# Mutating a minibinder against a Bacteroidota glucokinase

A phenylalanine on a strand of the target, a glucokinase from Bacteroidota, marked the site studied here. Beside it lay a helical surface where hydrophobic side chains mingled with polar and charged ones.

Target sequence: MNGSEKEERYAVGIDLEGLLVRFALVSEKGNVLYSGKLSLGRNVPREVTLSVLHTAIHTTLKRAKELGKTVLGIGIGTPGIVYNGVVLGGADNINGWKNIFLHSIFSKAFNLPVFVDNDANVMGFGEVAYGAARGNSDVVFLLVGTGIGGAVVIDGKLFSGFRNRGAELGHITINYKGVDCNCGGRGCLEAYASTEALIRQYIQKTGRKDAGIDGHYIVQKYHERETAAVQCIHEHTRYLGHGVASMINIFAPEKVVIGGGISDAGSFYIDLIEQAAFEYAMPDCTPNTEVVAAGLGNQAGCLGAASLVFKG

Starting binder, 64 residues: MLTKEERKLIAKVLLPMVIKFFKQHEDEEDKEEFAKELAEFVAEQYPFMVDLVKFQREIEEEEQ

The predicted pose of the binder on its target:
């Protein structure tokens, strides 16, 4: 009897987060059949990081076999600049994470296709495949957290620029006379509009020293109509809006997706960003652009990594 | 053939992971199940580490 079912295709999605590796067995439709995470120590040798990645992939493949699922390939999201399956560098949060041949190492180890991209690209592509930008082909994604990461999707495909040096959206200059950025530039969007910048401004304005102050604490104070929180949230969203306006003028995307930080705080936050962005953008560039919150939460990395396999 | 330095690197990576494995299972009463789990971990990691250090050697030789 040759009536085997050819059902939904599966991929391994791996999300390397510096101190944590997330993994998932993901269907082509975006259903997570199995998932987990592994701890990664601070400042471990890169070979330890590679060993943990190997365990994450091995464990996921073992589970797929137990469930009778055929895996098409492995997707990996990683900090740093990725070109041709190689991490070139730029991953300060992972010790020795330079010239790491992830594609070669893991395609040999597992005899499966391996697809690798930068973590922000992976998360942004995940939102296009399964999240807030599903069904859209032209999307800008901003990951607003301690820093600002970005991804650009054009005609359904990630835009990476020449030799994958493009789409560093957090480092566009919004104030040429501004503050120094950790990247070596000056006046970067990240330096003004990150969640870390929001928190720092709030602490400075209020004089509070409570170690529990984070972005959601400030959102709570905003809803209580605290003057300092209202001012800080409005300034934060105006800085973000300035950056988003430039992206609208350049890309005219269907959606600008805002993830990370306090992006889950409610529609008011997204509305403030959109209002500011439309104030600064060229009016003819805005009529078909929507600013939305990201939809995948902490699964975005694994889902996005898996989507590389299905779209590769 | 692994070099002496490559054997030392593999040991340096795997030994702390084995120690962590013992600490995470220090209350395990089923010694046979513990031995099986340890053996599976080593069987997964050691061949990978051998291939990894040989790959790194090849990359270094190409850079000369």
């Amino acid at each position: 009897m040759n009536g085997s079912e050819k059902e939904e295709r599966y991929a391994v999605g791996i999300d390397l987060e510096g101190l944590l590796v997330r993994f998932a067995l993901v269907s082509e439709k975006g259903n997570v059949l199995y998932s987990g995470k592994l701890s990664l120590g601070r400042n471990v040798p890169r070979e330890v990081t590679l060993s943990v990645l190997h365990t994450a992939i091995h464990t996921t493949l073992k589970r797929a076999k137990e469930l009778g699922k055929t895996v098409l390939g492995i997707g990996i999201g990683t900090p740093g600049i990725v070109y041709n399956g190689v991490v070139l560098g730029g991953a300060d949060n992972i010790n020795g994470w330079k010239n790491i041949f992830l594609h070669s190492i893991f395609s040999k180890a597992f005899n499966l296709p391996v697809f690798v991209d930068n973590d922000a690209n992976v998360m942004g592509f995940g939102e296009v495949a399964y999240g807030a930008a599903r069904g859209n082909s032209d999307v800008v994604f901003l990951l607003v957290g301690t820093g600002i990461g970005g991804a650009v999707v054009i005609d359904g495909k990630l835009f990476s620029g020449f030799r994958n040096r493009g789409a560093e959206l957090g480092h566009i200059t919004i104030n040429y006379k501004g503050v120094d950025c950790n990247c070596g530039g000056r006046g970067c969007l990240e330096a003004y509009a990150s969640t870390e910048a929001l928190i720092r401004q709030y602490i400075q304005k209020t004089g509070r020293k409570d170690a529990g102050i984070d972005g959601h604490y400030i959102v709570q104070k905003y809803h209580e109509r605290e003057t300092a929180a209202v001012q800080c949230i409005h300034e934060h969203t105006r800085y973000l809006g300035h950056g988003v306006a430039s992206m609208i003028n350049i890309f005219a995307p269907e959606k600008v997706v805002i993830g990370g930080g306090i992006s889950d705080a409610g529609s008011f936050y997204i509305d403030l960003i959109e209002q500011a962005a439309f104030e600064y953008a060229m009016p003819d560039c805005t009529p078909n652009t929507e600013v939305v919150a990201a939809g995948l939460g902490n699964q975005a990395g694994c889902l996005g990594a898996a989507s590389l396999v299905f779209k590769g | 053939m692994l070099t002496k330095e490559e054997r030392k690197l593999i040991a340096k990576v795997l030994l702390p992971m084995v120690i962590k494995f013992f600490k995470q299972h220090e209350d395990e009463e089923d010694k046979e199940e513990f031995a099986k789990e340890l053996a599976e971990f080593v069987a997964e990691q050691y061949p990978f580490m051998v291939d990894l250090v040989k790959f790194q050697r090849e990359i270094e030789e190409e850079e000369q």

All structures and outcomes described here were computed from models of the interface, and none was measured.

Each trial altered the working design, the best binder found up to that point, and was compared with it.

## Trial 1: Phe48Met

Phe48, on the binder's second helix, lay against target Leu50, His54, Ile105, Phe106 and Ala109. With methionine there, the predicted interaction lost much of its strength relative to the working design. The variant could not be placed reliably on the target, suggesting that a flexible chain was a poor substitute for the broad ring.

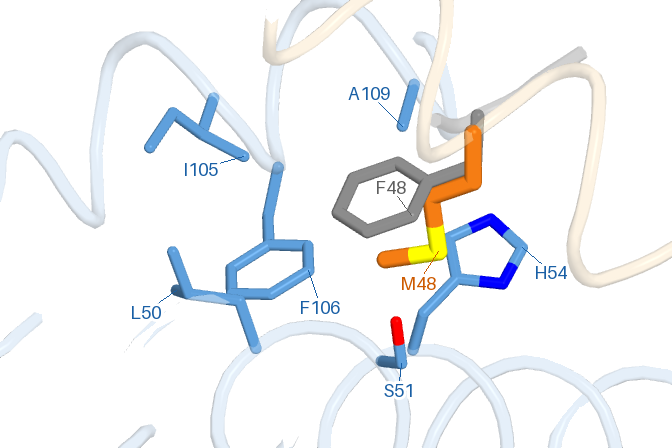
Phe48Met laid onto the earlier pose, with the old side chain gray, the new one orange, and target Leu50, His54, Ile105 and Phe106 blue. Only one of the repeated predictions is pictured each time, with dashes for its possible hydrogen bonds; some don't hold up in repeat predictions, and the text doesn't count them.

## Trial 2: Phe48Tyr

Tyrosine next replaced the same binder ring in its largely hydrophobic patch, and predicted affinity fell steeply. No dependable binding arrangement emerged. Tyrosine adds only a hydroxyl, so the patch probably lacked either room or a hydrogen-bond partner for it.

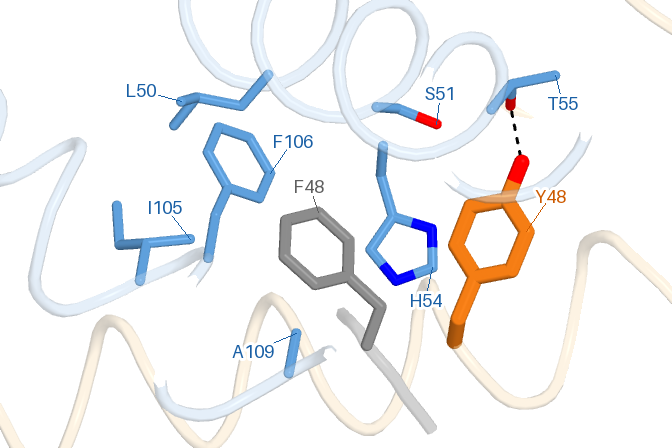
Phe48Tyr among target Leu50, His54, Thr55, Ile105 and Phe106.

## Trial 3: Val13His

Val13, on the binder's first helix, touched target Glu47 and Val48. Changing it to histidine made the modelled hold far looser and left the binder's position uncertain. A larger, polar ring may have fitted badly where a compact hydrocarbon had met the target helix.

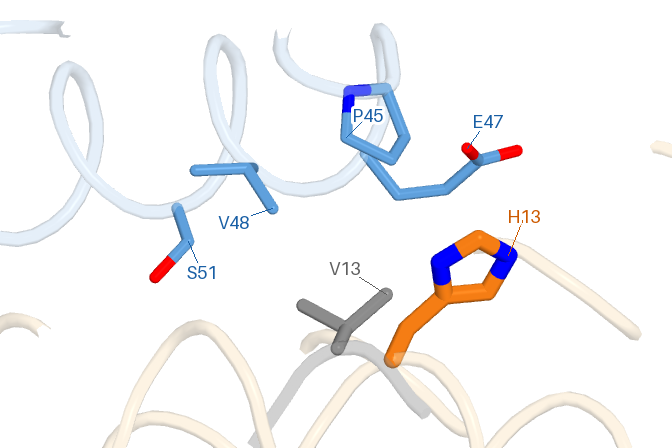
Val13His beside target Pro45, Glu47, Val48 and Ser51.

## Trial 4: Phe55His

Binder Phe55, on the second helix, rested against target Phe101, Ser104 and Ile105. The histidine variant's computed interaction was much weaker than the working design's, with no trustworthy placement. The target's phenylalanine and isoleucine presumably favored the larger, less polar ring.

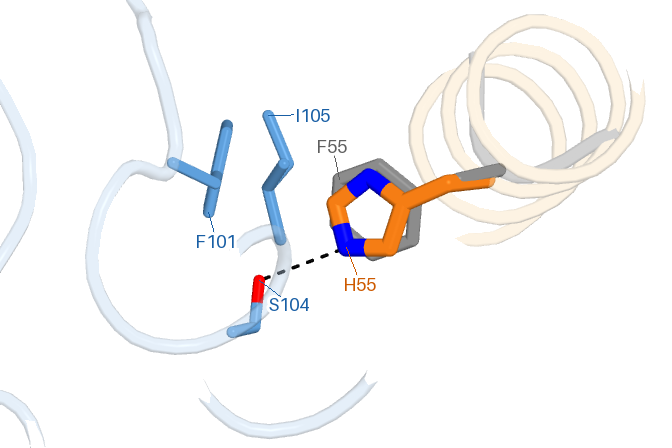
Phe55His with target Phe101, Ser104 and Ile105.

## Trial 5: Gln45Ile

Gln45, on the binder's second helix, hydrogen-bonded to target Ser51 and Thr55, including the serine's backbone. When it became isoleucine, expected affinity dropped sharply. The new residue only grazed target Ser51, His54 and Thr55. A hydrocarbon side chain cannot replace an amide's hydrogen bonds, which likely explained the loss.

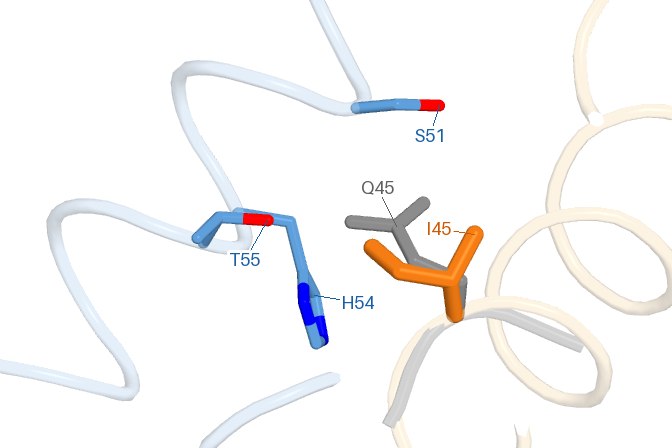
Gln45Ile facing target Ser51, His54 and Thr55.

## Trial 6: Gln45His

Histidine then replaced the same glutamine, the partner of target Ser51 and Thr55. The effect was a looser predicted hold. His45 merely brushed target His54 and Thr55, although binder Glu44 gained a hydrogen bond to target His58. Polarity alone seemed insufficient without glutamine's reach and geometry.

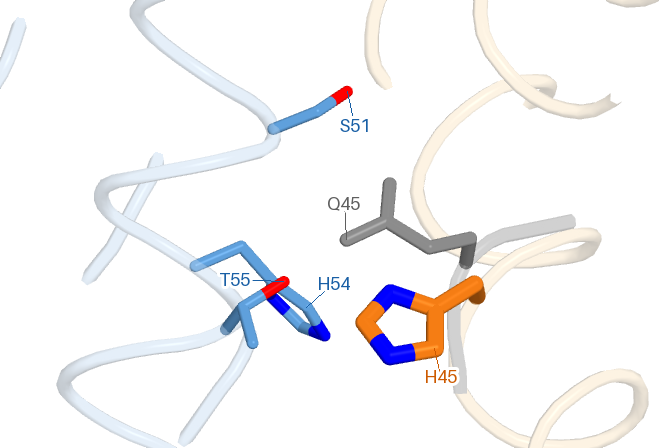
Gln45His near target Ser51, His54 and Thr55.

## Trial 7: Phe48Asp

Aspartate took the place of binder Phe48, which spanned the patch around target Leu50 and Ile105. The modelled interaction weakened greatly, and no reliable complex emerged. The likely costs were the missing ring and a charge brought against nonpolar side chains.

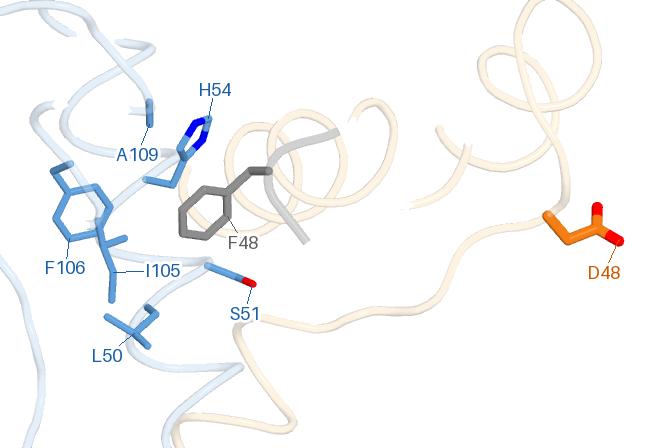
Phe48Asp superimposed on the earlier pose, with target Leu50, His54, Ile105 and Phe106.

## Trial 8: Leu9Asp

Leu9, on the binder's first helix, leaned on target Glu47. After its mutation to aspartate, predicted affinity fell a long way. The binder had no well-defined placement, but repulsion between the new carboxylate and the target glutamate was a plausible cause.

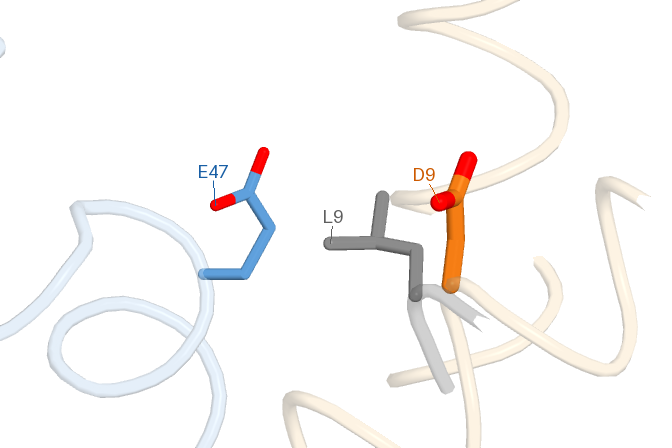
Leu9Asp laid onto the earlier pose beside target Glu47.

## Trial 9: Ile59Trp

Ile59, late in the binder's second helix, contacted target Phe101. Substituting tryptophan loosened the computed hold. The indole reached target Asn99 as well as Phe101, while binder Glu44 lost its packing against target His54. The extra bulk may have shifted the helix, so that a wider local contact came at a cost elsewhere.

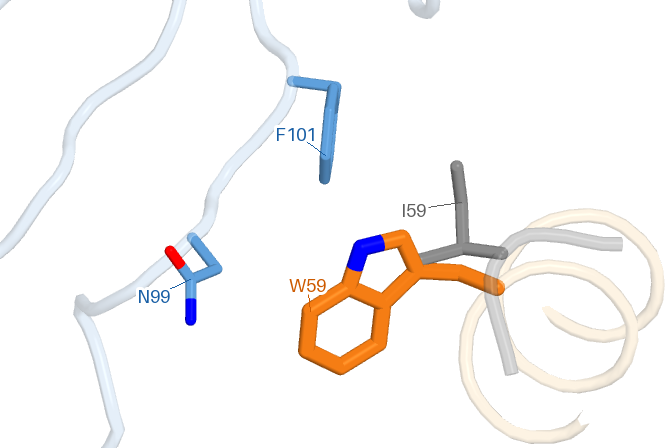
Ile59Trp with target Asn99 and Phe101.

## Trial 10: Pro16Tyr

The working design was still the starting sequence, in which Pro16 of the first helix made no consistent target contact. With tyrosine there, the predicted interaction gained strength, and the mutation was carried forward.

Tyr16 hydrogen-bonded to the backbone of target Gly41, in a loop, and lay against target Val44 and Val48. Binder Met17 and Lys20 gained contact with target Val52, and Lys20 bonded to the backbone of target Ser39. Meanwhile, binder Glu44 lost its packing against target His54, and binder Gln45 its bond to the side chain of target Ser51. Tyrosine probably helped by extending the interface to the loop, although removing a proline may also have steadied the helix.

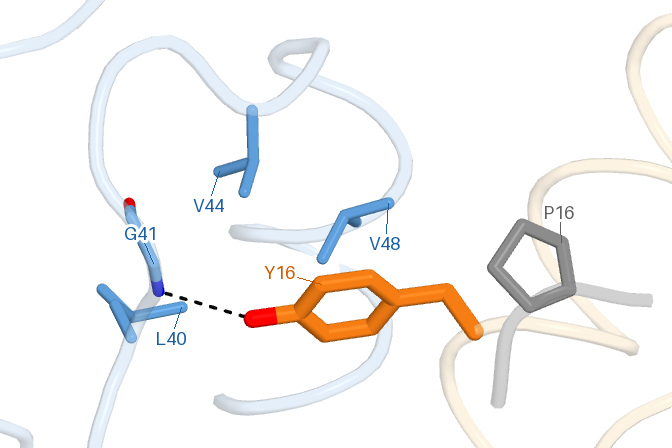
Pro16Tyr beside target Leu40, Gly41, Val44 and Val48.

## Trial 11: Leu9Phe

Binder Leu9, still against target Glu47, was changed to phenylalanine, and expected affinity fell below that of the new working design. The ring touched the same glutamate and found no additional partner. Its bulk may have been awkward there, though the contacts did not show why.

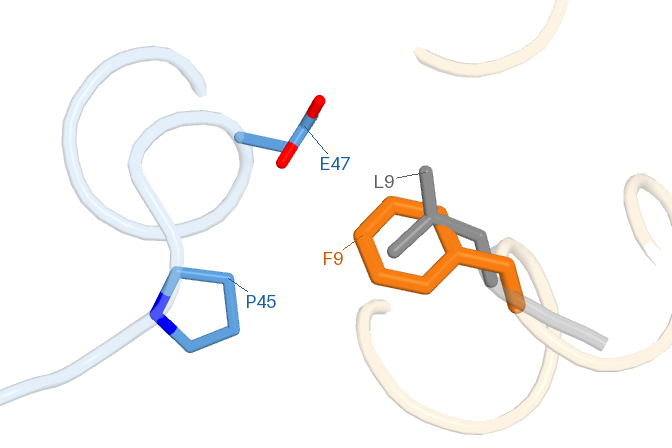
Leu9Phe near target Pro45 and Glu47.

## Trial 12: Glu40Asp

In the working design, Glu40 of the second helix formed a salt bridge with target Lys62. Shortening it to aspartate left the modelled hold about as tight as before, and the mutation was not kept. The bridge disappeared, as did binder Gln45's bond to the backbone of target Ser51, while binder Glu44 again settled against target His54. The bridge may have contributed little, as is common for ion pairs exposed to water.

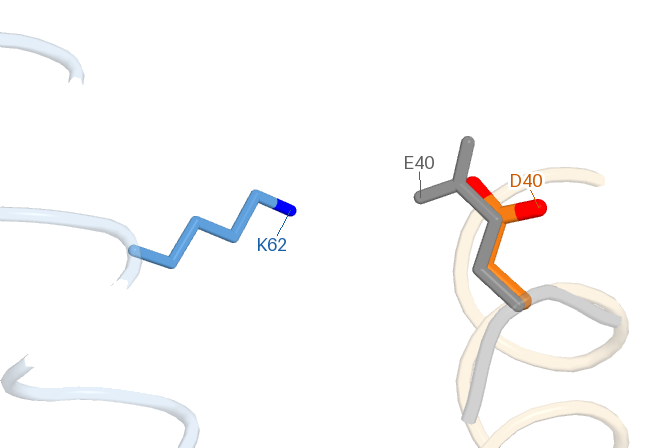
Glu40Asp with target Lys62.

## Trial 13: Leu52Arg

Leu52, on the binder's second helix, nestled among target Glu47, Leu50 and Ile105. The arginine variant's interaction was predicted to be far weaker, and its placement was unresolved. Despite the nearby glutamate, a long, charged side chain probably could not be accommodated between the hydrophobic residues.

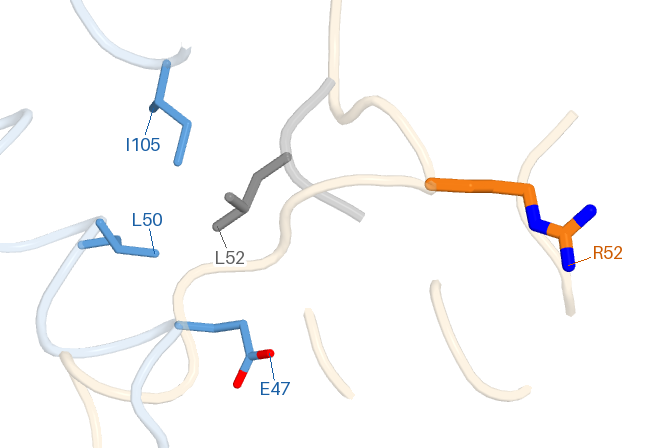
Leu52Arg superimposed on the earlier pose, with target Glu47, Leu50 and Ile105.

## Trial 14: Phe48Asp

Aspartate again replaced binder Phe48, which now touched target Ser51 as well as its original patch. Computed affinity dropped steeply, once more without a dependable complex. The contacts added by binder Tyr16 apparently could not compensate for exchanging this ring for a charge.

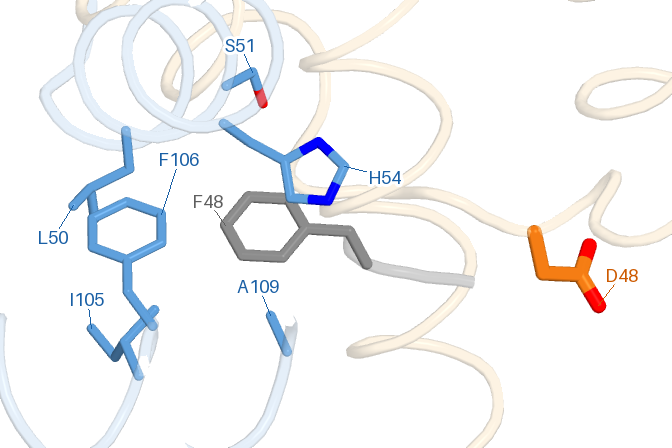
Phe48Asp laid onto the earlier pose among target Leu50, Ser51, His54, Ile105 and Phe106.

## Trial 15: Leu9Gly

Glycine at binder position 9 removed the side chain that met target Glu47. The predicted hold was essentially unchanged, and the working design retained leucine. Gly9 had no lasting target contact, binder Leu52 lost touch with target Glu47, and binder Gln56 switched its hydrogen bond from that glutamate to target Arg46. Leucine thus seemed dispensable, even though an acid or a large ring in its place had been unfavorable.

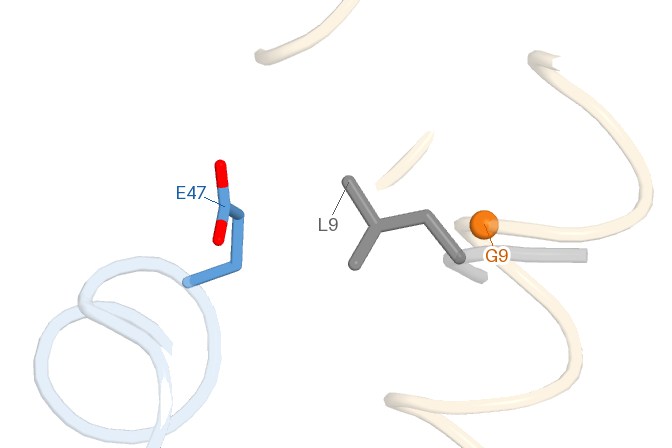
Leu9Gly beside target Glu47.

## Trial 16: Phe41Asn

Phe41, on the binder's second helix, lay against target Thr55. With asparagine there, the modelled interaction lost a great deal of strength. Asn41 scarcely reached the threonine. On the first helix, Met17 parted from target Ser51 and Val52, and Lys20 lost a hydrogen bond to target Ser39. These wider losses suggested that the ring helped position the binder's helices against the target.

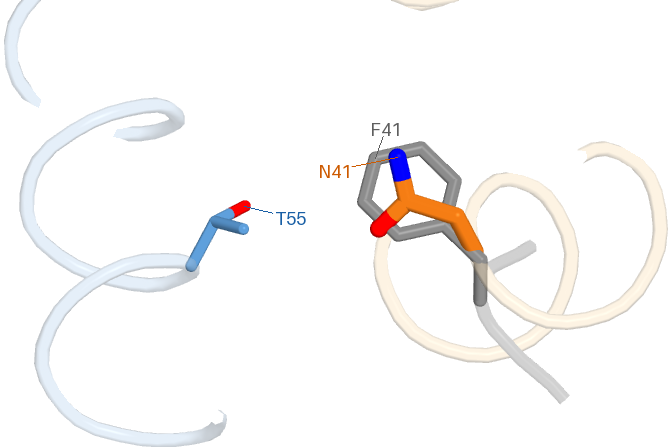
Phe41Asn with target Thr55.

## Trial 17: Lys20Gln

Lys20, on the binder's first helix, hydrogen-bonded to the backbone and side chain of target Ser39 and touched target Val52. When it became glutamine, predicted affinity rose, and the mutation was kept. Gln20 only skimmed target Ser39, so the contacts did not explain the gain. One possibility was that a neutral amide cost less to withdraw from water than a charged amine.

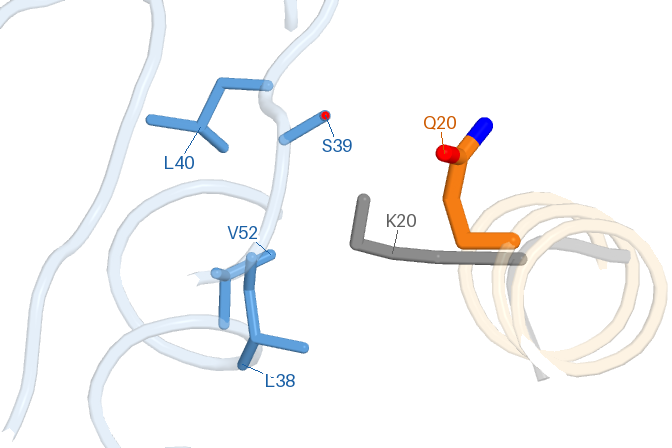
Lys20Gln near target Leu38, Ser39, Leu40 and Val52.

## The resulting design: Pro16Tyr/Lys20Gln

The best design overall carried Pro16Tyr/Lys20Gln and was predicted to bind far better than the starting binder, with a confidently modelled interface.

Final sequence: MLTKEERKLIAKVLLYMVIQFFKQHEDEEDKEEFAKELAEFVAEQYPFMVDLVKFQREIEEEEQ

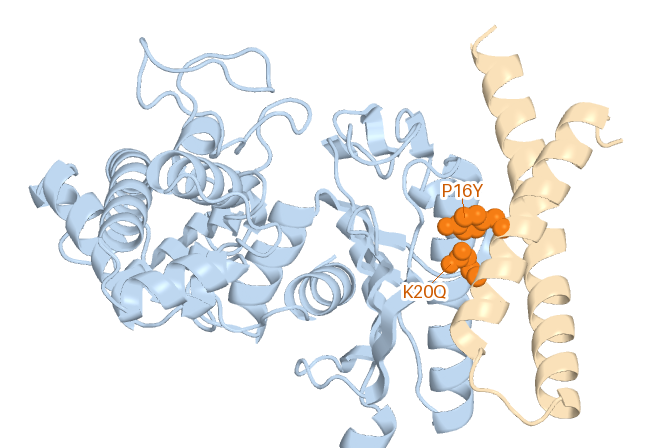
The whole final complex, with the target pale blue, the binder pale orange and the Pro16Tyr/Lys20Gln side chains as orange spheres.

## What this target wants from a binder

The predictions favored a hydrophobic face on the binder's second helix. Phe48 covered the patch around target Leu50, Ile105 and Phe106, Leu52 sat alongside it, and Phe55 and Ile59 met target Phe101. Near this face, they favored Gln45 for hydrogen bonds to target Ser51 and Thr55, and Phe41 against that threonine.

On the binder's first helix, the models preferred compact Val13, tyrosine at position 16 reaching the target's Gly41 loop, and glutamine over lysine at position 20. The binder's Leu9 side chain and Glu40 salt bridge appeared to matter little.

The predictions argued against aspartate at binder positions 9 and 48, arginine at 52, polar replacements at 13, 41 and 55, and bulky rings at 9 and 59. Neither isoleucine nor histidine could stand in for Gln45, and at position 48 even methionine and tyrosine were predicted to bind far more weakly than phenylalanine.